Student: The target is a 4-hydroxybenzoyl-CoA thioesterase from Pseudomonadota, with this sequence: MSKTIIHPVRVEFGDCDPAGIVYFPNFFRWYDAASRNFFHECGVPPWRDTEKTRGIIGTPVVDISSRFVRPATYGDRIEVHSSIVEWNDKTFVMQHEIKRDGELLCEGRDVRVFAIRHPDDPARIKAIPIPADIREMCS

The starting binder is this nanobody: QVQLQESGGGLVQPGGSLRLSCAASGTIDSMRTMGWYRQAPGKERELVASILPGGWLLYAESVEGRFTISRDNVKNTLYLQMNSLKPEDTAMYYCRDAQYQSWGQGTQVTVSS

Co-folded model of the target and the binder:
Amino acid sequence: MSKTIIHPVRVEFGDCDPAGIVYFPNFFRWYDAASRNFFHECGVPPWRDTEKTRGIIGTPVVDISSRFVRPATYGDRIEVHSSIVEWNDKTFVMQHEIKRDGELLCEGRDVRVFAIRHPDDPARIKAIPIPADIREMCS
Amino acid sequence: QVQLQESGGGLVQPGGSLRLSCAASGTIDSMRTMGWYRQAPGKERELVASILPGGWLLYAESVEGRFTISRDNVKNTLYLQMNSLKPEDTAMYYCRDAQYQSWGQGTQVTVSS
Repeated sequence: MSKTIIHPVRVEFGDCDPAGIVYFPNFFRWYDAASRNFFHECGVPPWRDTEKTRGIIGTPVVDISSRFVRPATYGDRIEVHSSIVEWNDKTFVMQHEIKRDGELLCEGRDVRVFAIRHPDDPARIKAIPIPADIREMCS
Repeated sequence: QVQLQESGGGLVQPGGSLRLSCAASGTIDSMRTMGWYRQAPGKERELVASILPGGWLLYAESVEGRFTISRDNVKNTLYLQMNSLKPEDTAMYYCRDAQYQSWGQGTQVTVSS
């Protein structure tokens, strides 16, 4: 059984276009914040700490899909419901559902990796095999 | 919506080089995940290389050391420099903007003697 973690968000003025409708890339920003909250709620140390202790710098998104059902507007109180729905050798998939008062506004799936810095090139990263201890903490 | 247009594919001998370009219709920035995917006949589309938020570069193991991804924010263009090409690199190559969920039409790369 996978965990579902809820990340509450308040839609602010700066999240919106001039018509008061959320500018759609902000949904992806919220998915990303929800992923950090997910790991925090599972007991995983902040990425700045895991970098020092084991080289893990984070879980960057390598791809994402999203389906937009209804808009969000300024002042909305929304929730990002996030779960890890798939574990592969070096990738994992998170499902996100953004809801307002139980009504689905959009849903997304992002493909992520656990990343370390590349030893030969500071601009590069490497995806590592899923850390078994982190997988256990998040399951 | 962002439109993507690939170019630079073609027929090349093993060991040769090609440079793919992907022109974007809008401004691209460092906070977007953009990359190159490829699909060989009868196979699933696979990631080749990606530029992640903050400028981090991720490569598939099969192309590491041979391919270089880069981005020109002035020209709004994503590049893939492909060196030491092998027959197994033969595929349709697609540009991807993940946040805008955009694909280009693809450009064919064929490596054959």

Tutor: Every structure, gain and loss described here is a computational estimate rather than a measurement.

Student: The first mutant is R96I, numbering sequentially along the chain. The binder's Arg96, in CDR3, forms a salt bridge with target Asp63 and a hydrogen bond to the backbone of Ile64. What happens?

Tutor: It is expected to be a much weaker binder, and no reliable pose emerges. Isoleucine has neither a charge nor a side-chain hydrogen-bond donor, which probably costs both interactions. The starting design remains the running best.

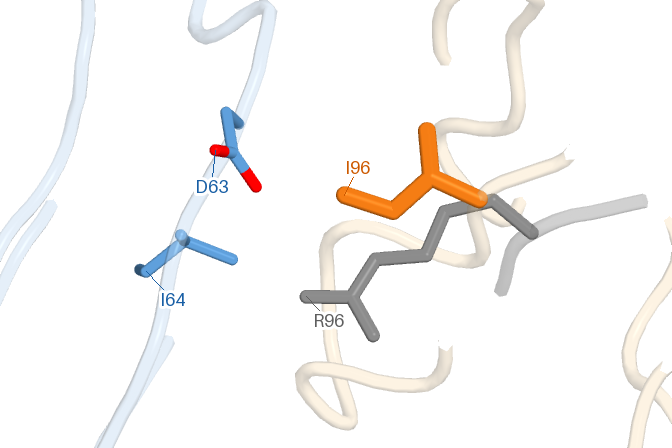
R96I is shown near target Asp63 and Ile64, with the old side chain gray, the new one orange and target residues blue. These views use one predicted model apiece and draw its polar contacts as dashes; the discussion ignores those that don't recur across predictions.

Student: What about S50G with L58I, both in CDR2? Ser50 grazes target Val62, and Leu58 rests against target Ile125.

Tutor: The pair brings a large predicted loss and is dropped. The binder's placement becomes uncertain. Glycine may loosen the backbone, or isoleucine's branching may fit poorly against Ile125, but the effects cannot be separated.

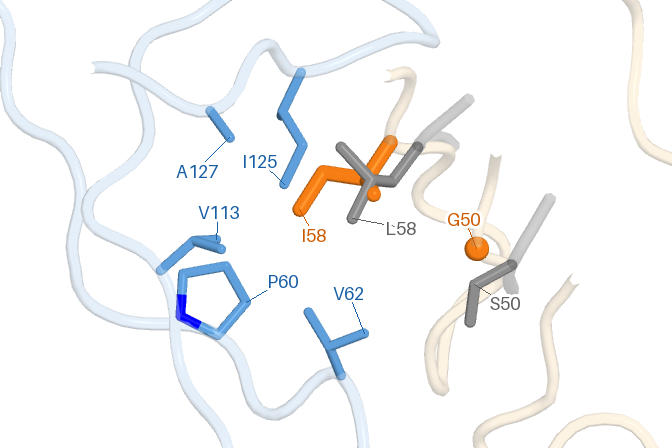
S50G and L58I are shown with target Pro60, Val62 and Ile125.

Student: In CDR3, Gln99 lies against target Phe28. How does Q99E fare?

Tutor: It is predicted to be helpful and becomes the running best. Glu99 still contacts Phe28, while binder Thr33 loses its hydrogen bond to the backbone of target Val61. These contacts do not explain the gain. Since glutamate and glutamine are similar in shape, the negative charge may be responsible.

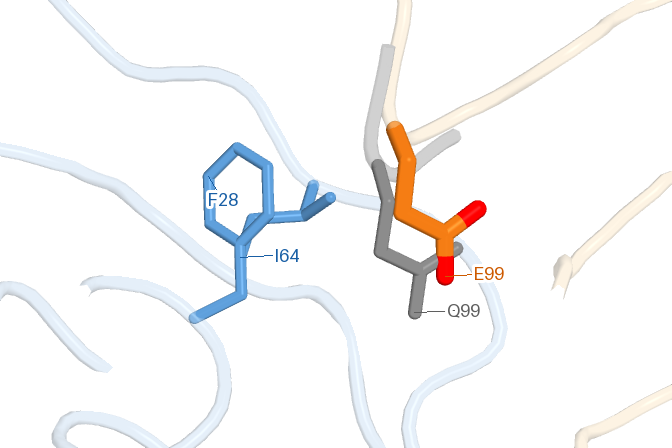
Q99E is shown beside target Phe28 and Ile64.

Student: Next comes L57V with E99R. Leu57, in CDR2, makes backbone-to-backbone hydrogen bonds with target Ala123 and Ile125 and leans on Arg124. Glu99 touches target Phe28.

Tutor: Together they are predicted to destabilize the complex greatly, so neither is kept. There is no trustworthy pose to inspect. Valine might disturb the backbone pairing, and arginine reverses the charge at position 99; either could matter.

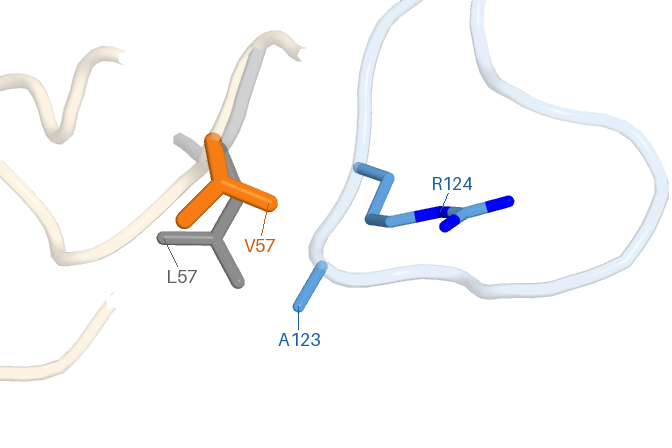
L57V is overlaid on the earlier design's pose, near target Ala123 and Arg124.

Student: And L52F with L57Y in CDR2? Leu52 sits against target Pro60 and Val62, while Leu57 runs along target Ala123, Arg124 and Ile125.

Tutor: The predicted loss is large, and both leucines stay. With no dependable pose, I can only infer that one or both aromatic rings are too bulky for these sites.

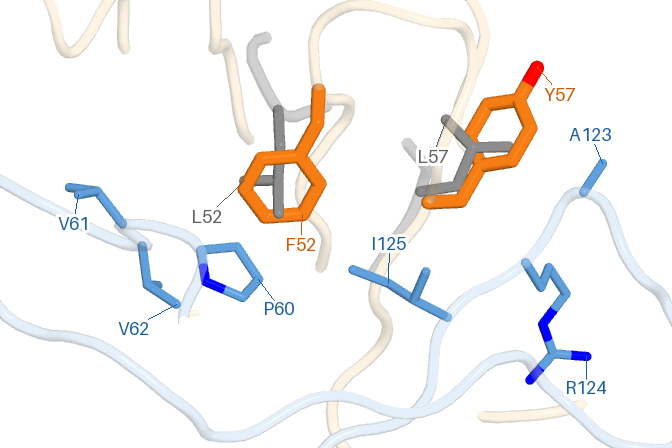
L52F and L57Y are shown with target Pro60 to Val62 and Ala123 to Ile125.

Student: I28S and T33N both fall in CDR1. Ile28 has no lasting contact with the target, and Thr33 touches target Val62. What follows?

Tutor: A predicted gain makes this the running best. Asn33 hydrogen-bonds to the backbone of target Val61, Ser28 makes no stable contact, and binder Leu52 loses touch with Val62. The amide's hydrogen bond is a plausible cause, though Ser28 could contribute indirectly.

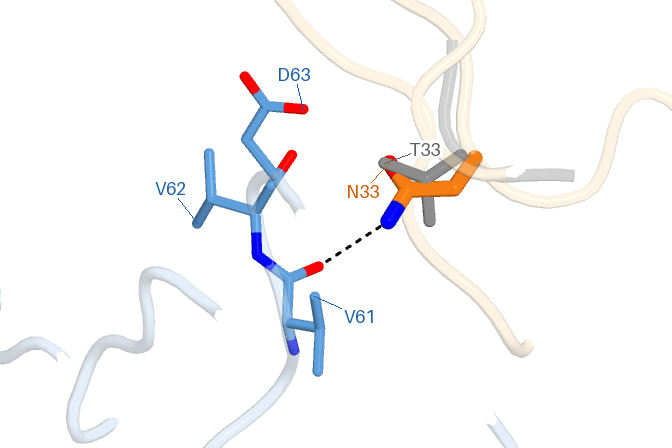
T33N is shown with target Val61, Val62 and Asp63.

Student: How about L57I with Y100R? Leu57 pairs with the target backbone at Ala123 and Ile125 and nestles against Ala123 and Arg124. Tyr100, in CDR3, rests on target Phe24.

Tutor: This mutant is expected to be a far weaker binder and is set aside. Ile57 keeps the Arg124 contact and the Ile125 bond but lets go of Ala123, and Arg100 finds no steady partner. Binder Leu58 and Glu99 also lose their contacts with target Ile125 and Phe28. Both loops seem to loosen, and either substitution may contribute.

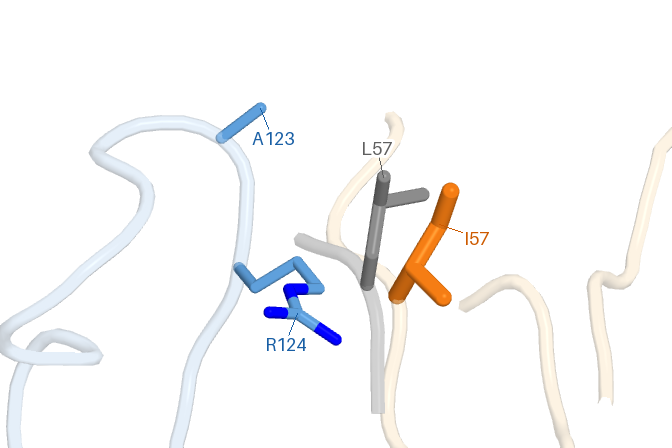
L57I is shown beside target Ala123 and Arg124.

Student: What do S30A in CDR1 and P53I in CDR2 do? Ser30 has no regular target contact, and Pro53 only brushes target Val61.

Tutor: They are predicted to stabilize the complex greatly, and both join the running best. Neither Ala30 nor Ile53 touches the target consistently, so contacts offer no explanation. A change in loop shape or flexibility is possible, but neither substitution can be credited alone.

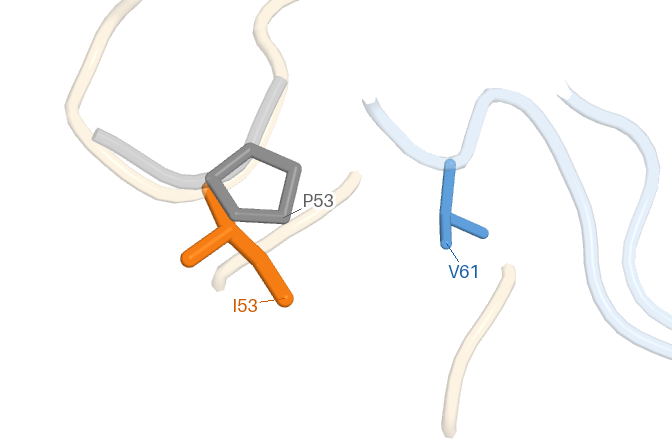
P53I is shown near target Val61.

Student: Then there is R32M with R96M. Arg32, in CDR1, skims target Pro25, and Arg96 still bonds to target Asp63 and the Ile64 backbone.

Tutor: The combination is predicted to be very harmful, and both arginines stay. No convincing pose is found. Methionine, like isoleucine before it, cannot form the salt bridge at position 96, which is a likely cause, although R32M may add to the loss.

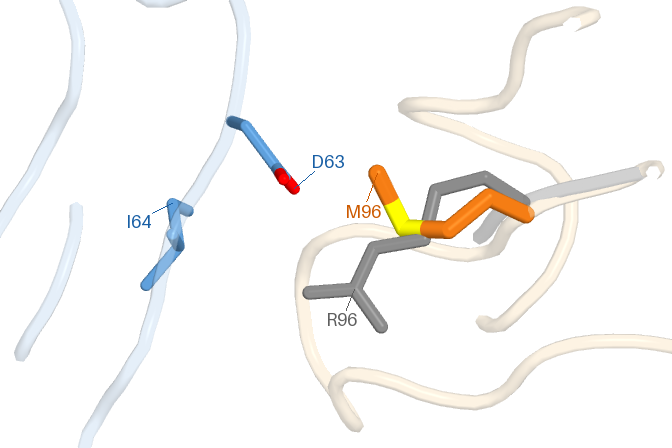
R96M is overlaid on the earlier design's pose, near target Asp63 and Ile64.

Student: S28I with E99Q restores two starting residues. Ser28 has no settled contact, and Glu99 lies against target Phe28. What is the result?

Tutor: It is a large predicted loss, so the running best stands. Ile28 finds no lasting partner, and Gln99 only grazes target Phe24, Phe28 and Ile64. Binder Asn33 and Leu58 gain contacts with target Val62, but binder Asp29 loses a hydrogen bond to target Tyr23. That loss and the looser fit at Phe28 may outweigh the additions.

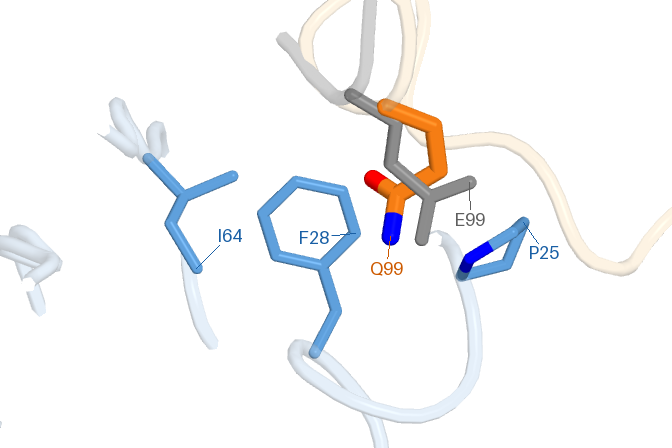
E99Q is shown with target Pro25, Phe28 and Ile64.

Student: Suppose E99Q comes with Y100H. These CDR3 neighbors currently touch target Phe28 and Phe24, respectively.

Tutor: That mutant is expected to be a weaker binder and is not carried forward. Gln99 contacts target Phe28 and Ile64, while His100 hardly reaches Phe24. Binder Tyr37 gains a hydrogen bond to target Asp63 and binder Leu58 meets target Val62, but Asp29 again loses target Tyr23. The smaller ring, the missing charge or both could be responsible.

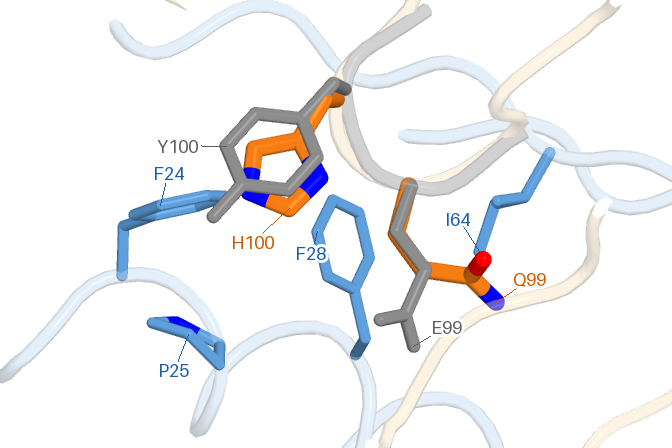
E99Q and Y100H are shown with target Phe24, Phe28 and Ile64.

Student: What does Y100R do alone, replacing the ring that sits on target Phe24?

Tutor: It is predicted to destabilize the complex, so Tyr100 stays. Arg100 makes only glancing contact with Phe24, as histidine does. This suggests that tyrosine's broad aromatic face suits the nonpolar phenylalanine better than a smaller ring or a flexible, charged chain.

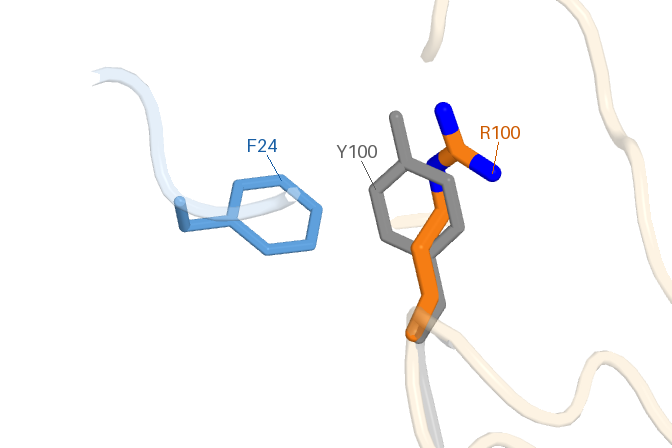
Y100R is shown beside target Phe24.

Student: And R32M with E99M? Arg32 lightly touches target Pro25, and Glu99 contacts target Phe28.

Tutor: A large predicted loss rules this pair out. Met32 has no persistent contact, while Met99 lies against both Pro25 and Phe28. The added nonpolar contact apparently fails to make up for what one or both charged residues provide.

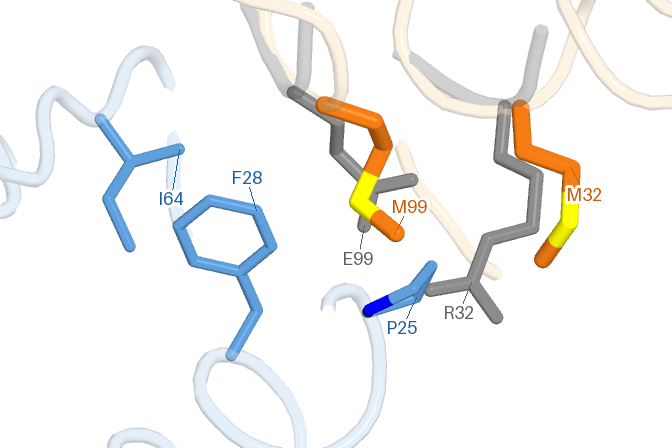
R32M and E99M are shown with target Pro25, Phe28 and Ile64.

Student: How does E99T fare by itself, changing the glutamate next to target Phe28?

Tutor: It is predicted to be very harmful, and Glu99 is retained. Thr99 still touches Phe28, and binder Asn33 gains a hydrogen bond to the backbone of target Val62. The contacts do not account for the loss; threonine may lack the charge or shape favored here.

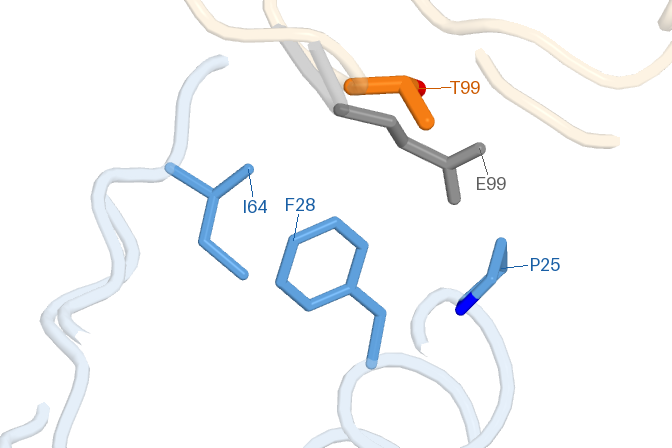
E99T is shown near target Pro25, Phe28 and Ile64.

Student: What about N33I with E99Q? Asn33 hydrogen-bonds to the backbone of target Val61, and Glu99 rests against target Phe28.

Tutor: This gives a predicted loss, leaving the running best unchanged. Ile33 touches Val61, but its side chain cannot hydrogen-bond, and Gln99 keeps the Phe28 contact. Because glutamine is already less favored at 99, the loss cannot be pinned on Ile33.

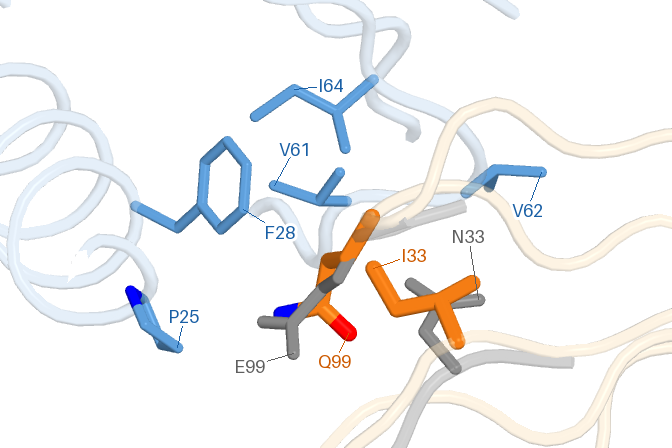
N33I and E99Q are shown with target Phe28, Val61 and Val62.

Student: E99Y puts an aromatic ring where glutamate meets target Phe28. What is predicted?

Tutor: The mutant is expected to be a much weaker binder and is discarded. Tyr99 does lie against Phe28. Binder Trp56 gains contact with target Arg117, while binder Gln101 no longer fits closely against target Ser66. The ring may shift CDR3, but small threonine fares badly too, so bulk is unlikely to be the whole explanation.

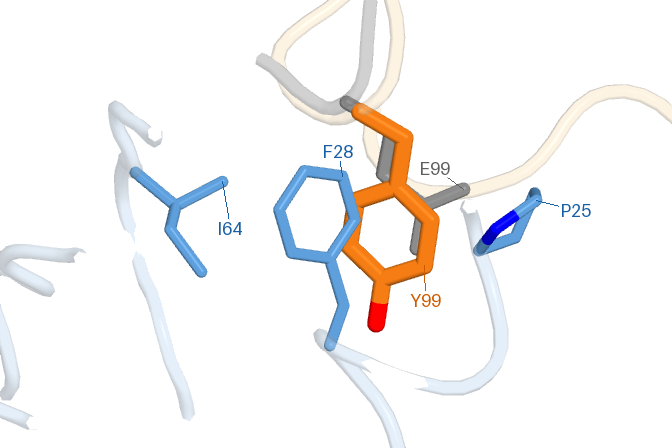
E99Y is shown with target Pro25, Phe28 and Ile64.

Student: And E99H, at that same contact with target Phe28?

Tutor: Histidine is predicted to be harmful, so glutamate stays. His99 touches target Phe28 and Ile64, binder Leu52 and Leu58 reach target Val62, and binder Trp56 meets target Arg117. However, binder Asp29 and Arg96 lose their hydrogen bonds to target Tyr23 and Ile64. Those bonds may matter here, but what every replacement at 99 shares is the loss of negative charge.

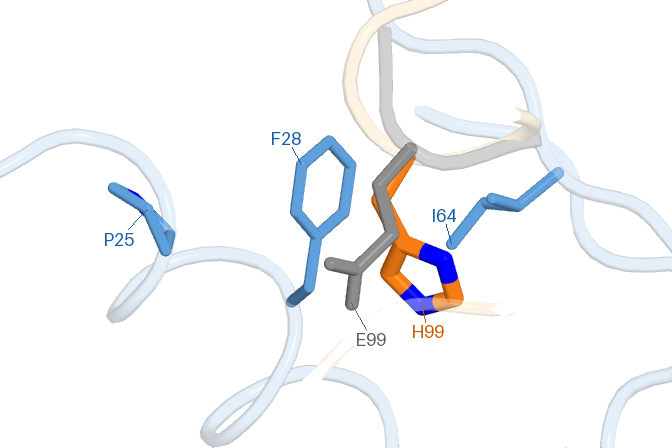
E99H is shown beside target Pro25, Phe28 and Ile64.

Student: Which design comes out best overall?

Tutor: It carries I28S, S30A, T33N, P53I and Q99E. Its interface is predicted with confidence, and it is expected to be a much stronger binder than the start. Its sequence is: QVQLQESGGGLVQPGGSLRLSCAASGTSDAMRNMGWYRQAPGKERELVASILIGGWLLYAESVEGRFTISRDNVKNTLYLQMNSLKPEDTAMYYCRDAEYQSWGQGTQVTVSS

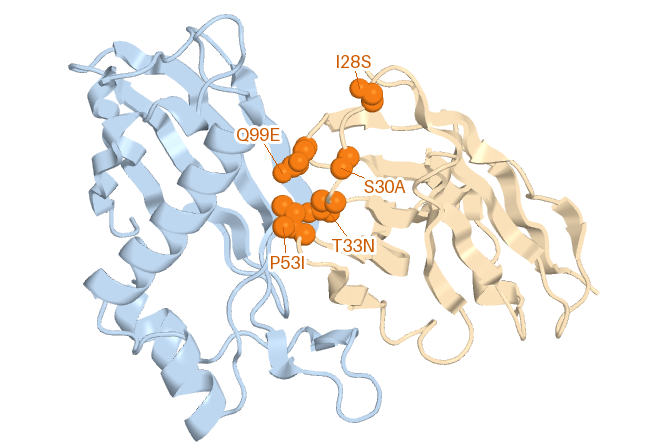
The final complex is shown with the target pale blue, the binder pale orange and side chains that differ from the start as orange spheres.

Student: So what does this target want from a binder?

Tutor: In CDR3, the predictions favor arginine at 96 to pair with target Asp63, tyrosine at 100 against target Phe24, and glutamate at 99 beside target Phe28. A role for that glutamate's charge remains an inference, since it has no salt-bridge partner. Binder Gln101 adds a hydrogen bond to the backbone of target Ser66.

In CDR2, they favor keeping leucines at 52, 57 and 58. Along with Trp56 and Tyr59, these cover target Pro60 and the stretch from Ala123 to Ile125, where Leu57 pairs backbone to backbone. In CDR1, polar Asp29 and Asn33 bond to target Tyr23 and Val61, while framework Glu61 and Glu64 engage target Lys90 and His118. Binder Ala30 and Ile53 are favored as a pair despite lacking steady contacts.

The predictions argue against nonpolar replacements at 96, neutral or positive residues at 99, and arginine at 100. They also disfavor aromatic or beta-branched replacements for the CDR2 leucines, though that evidence comes only from paired substitutions. Extra contacts alone are a poor guide, since several mutants add them and are still expected to bind more weakly.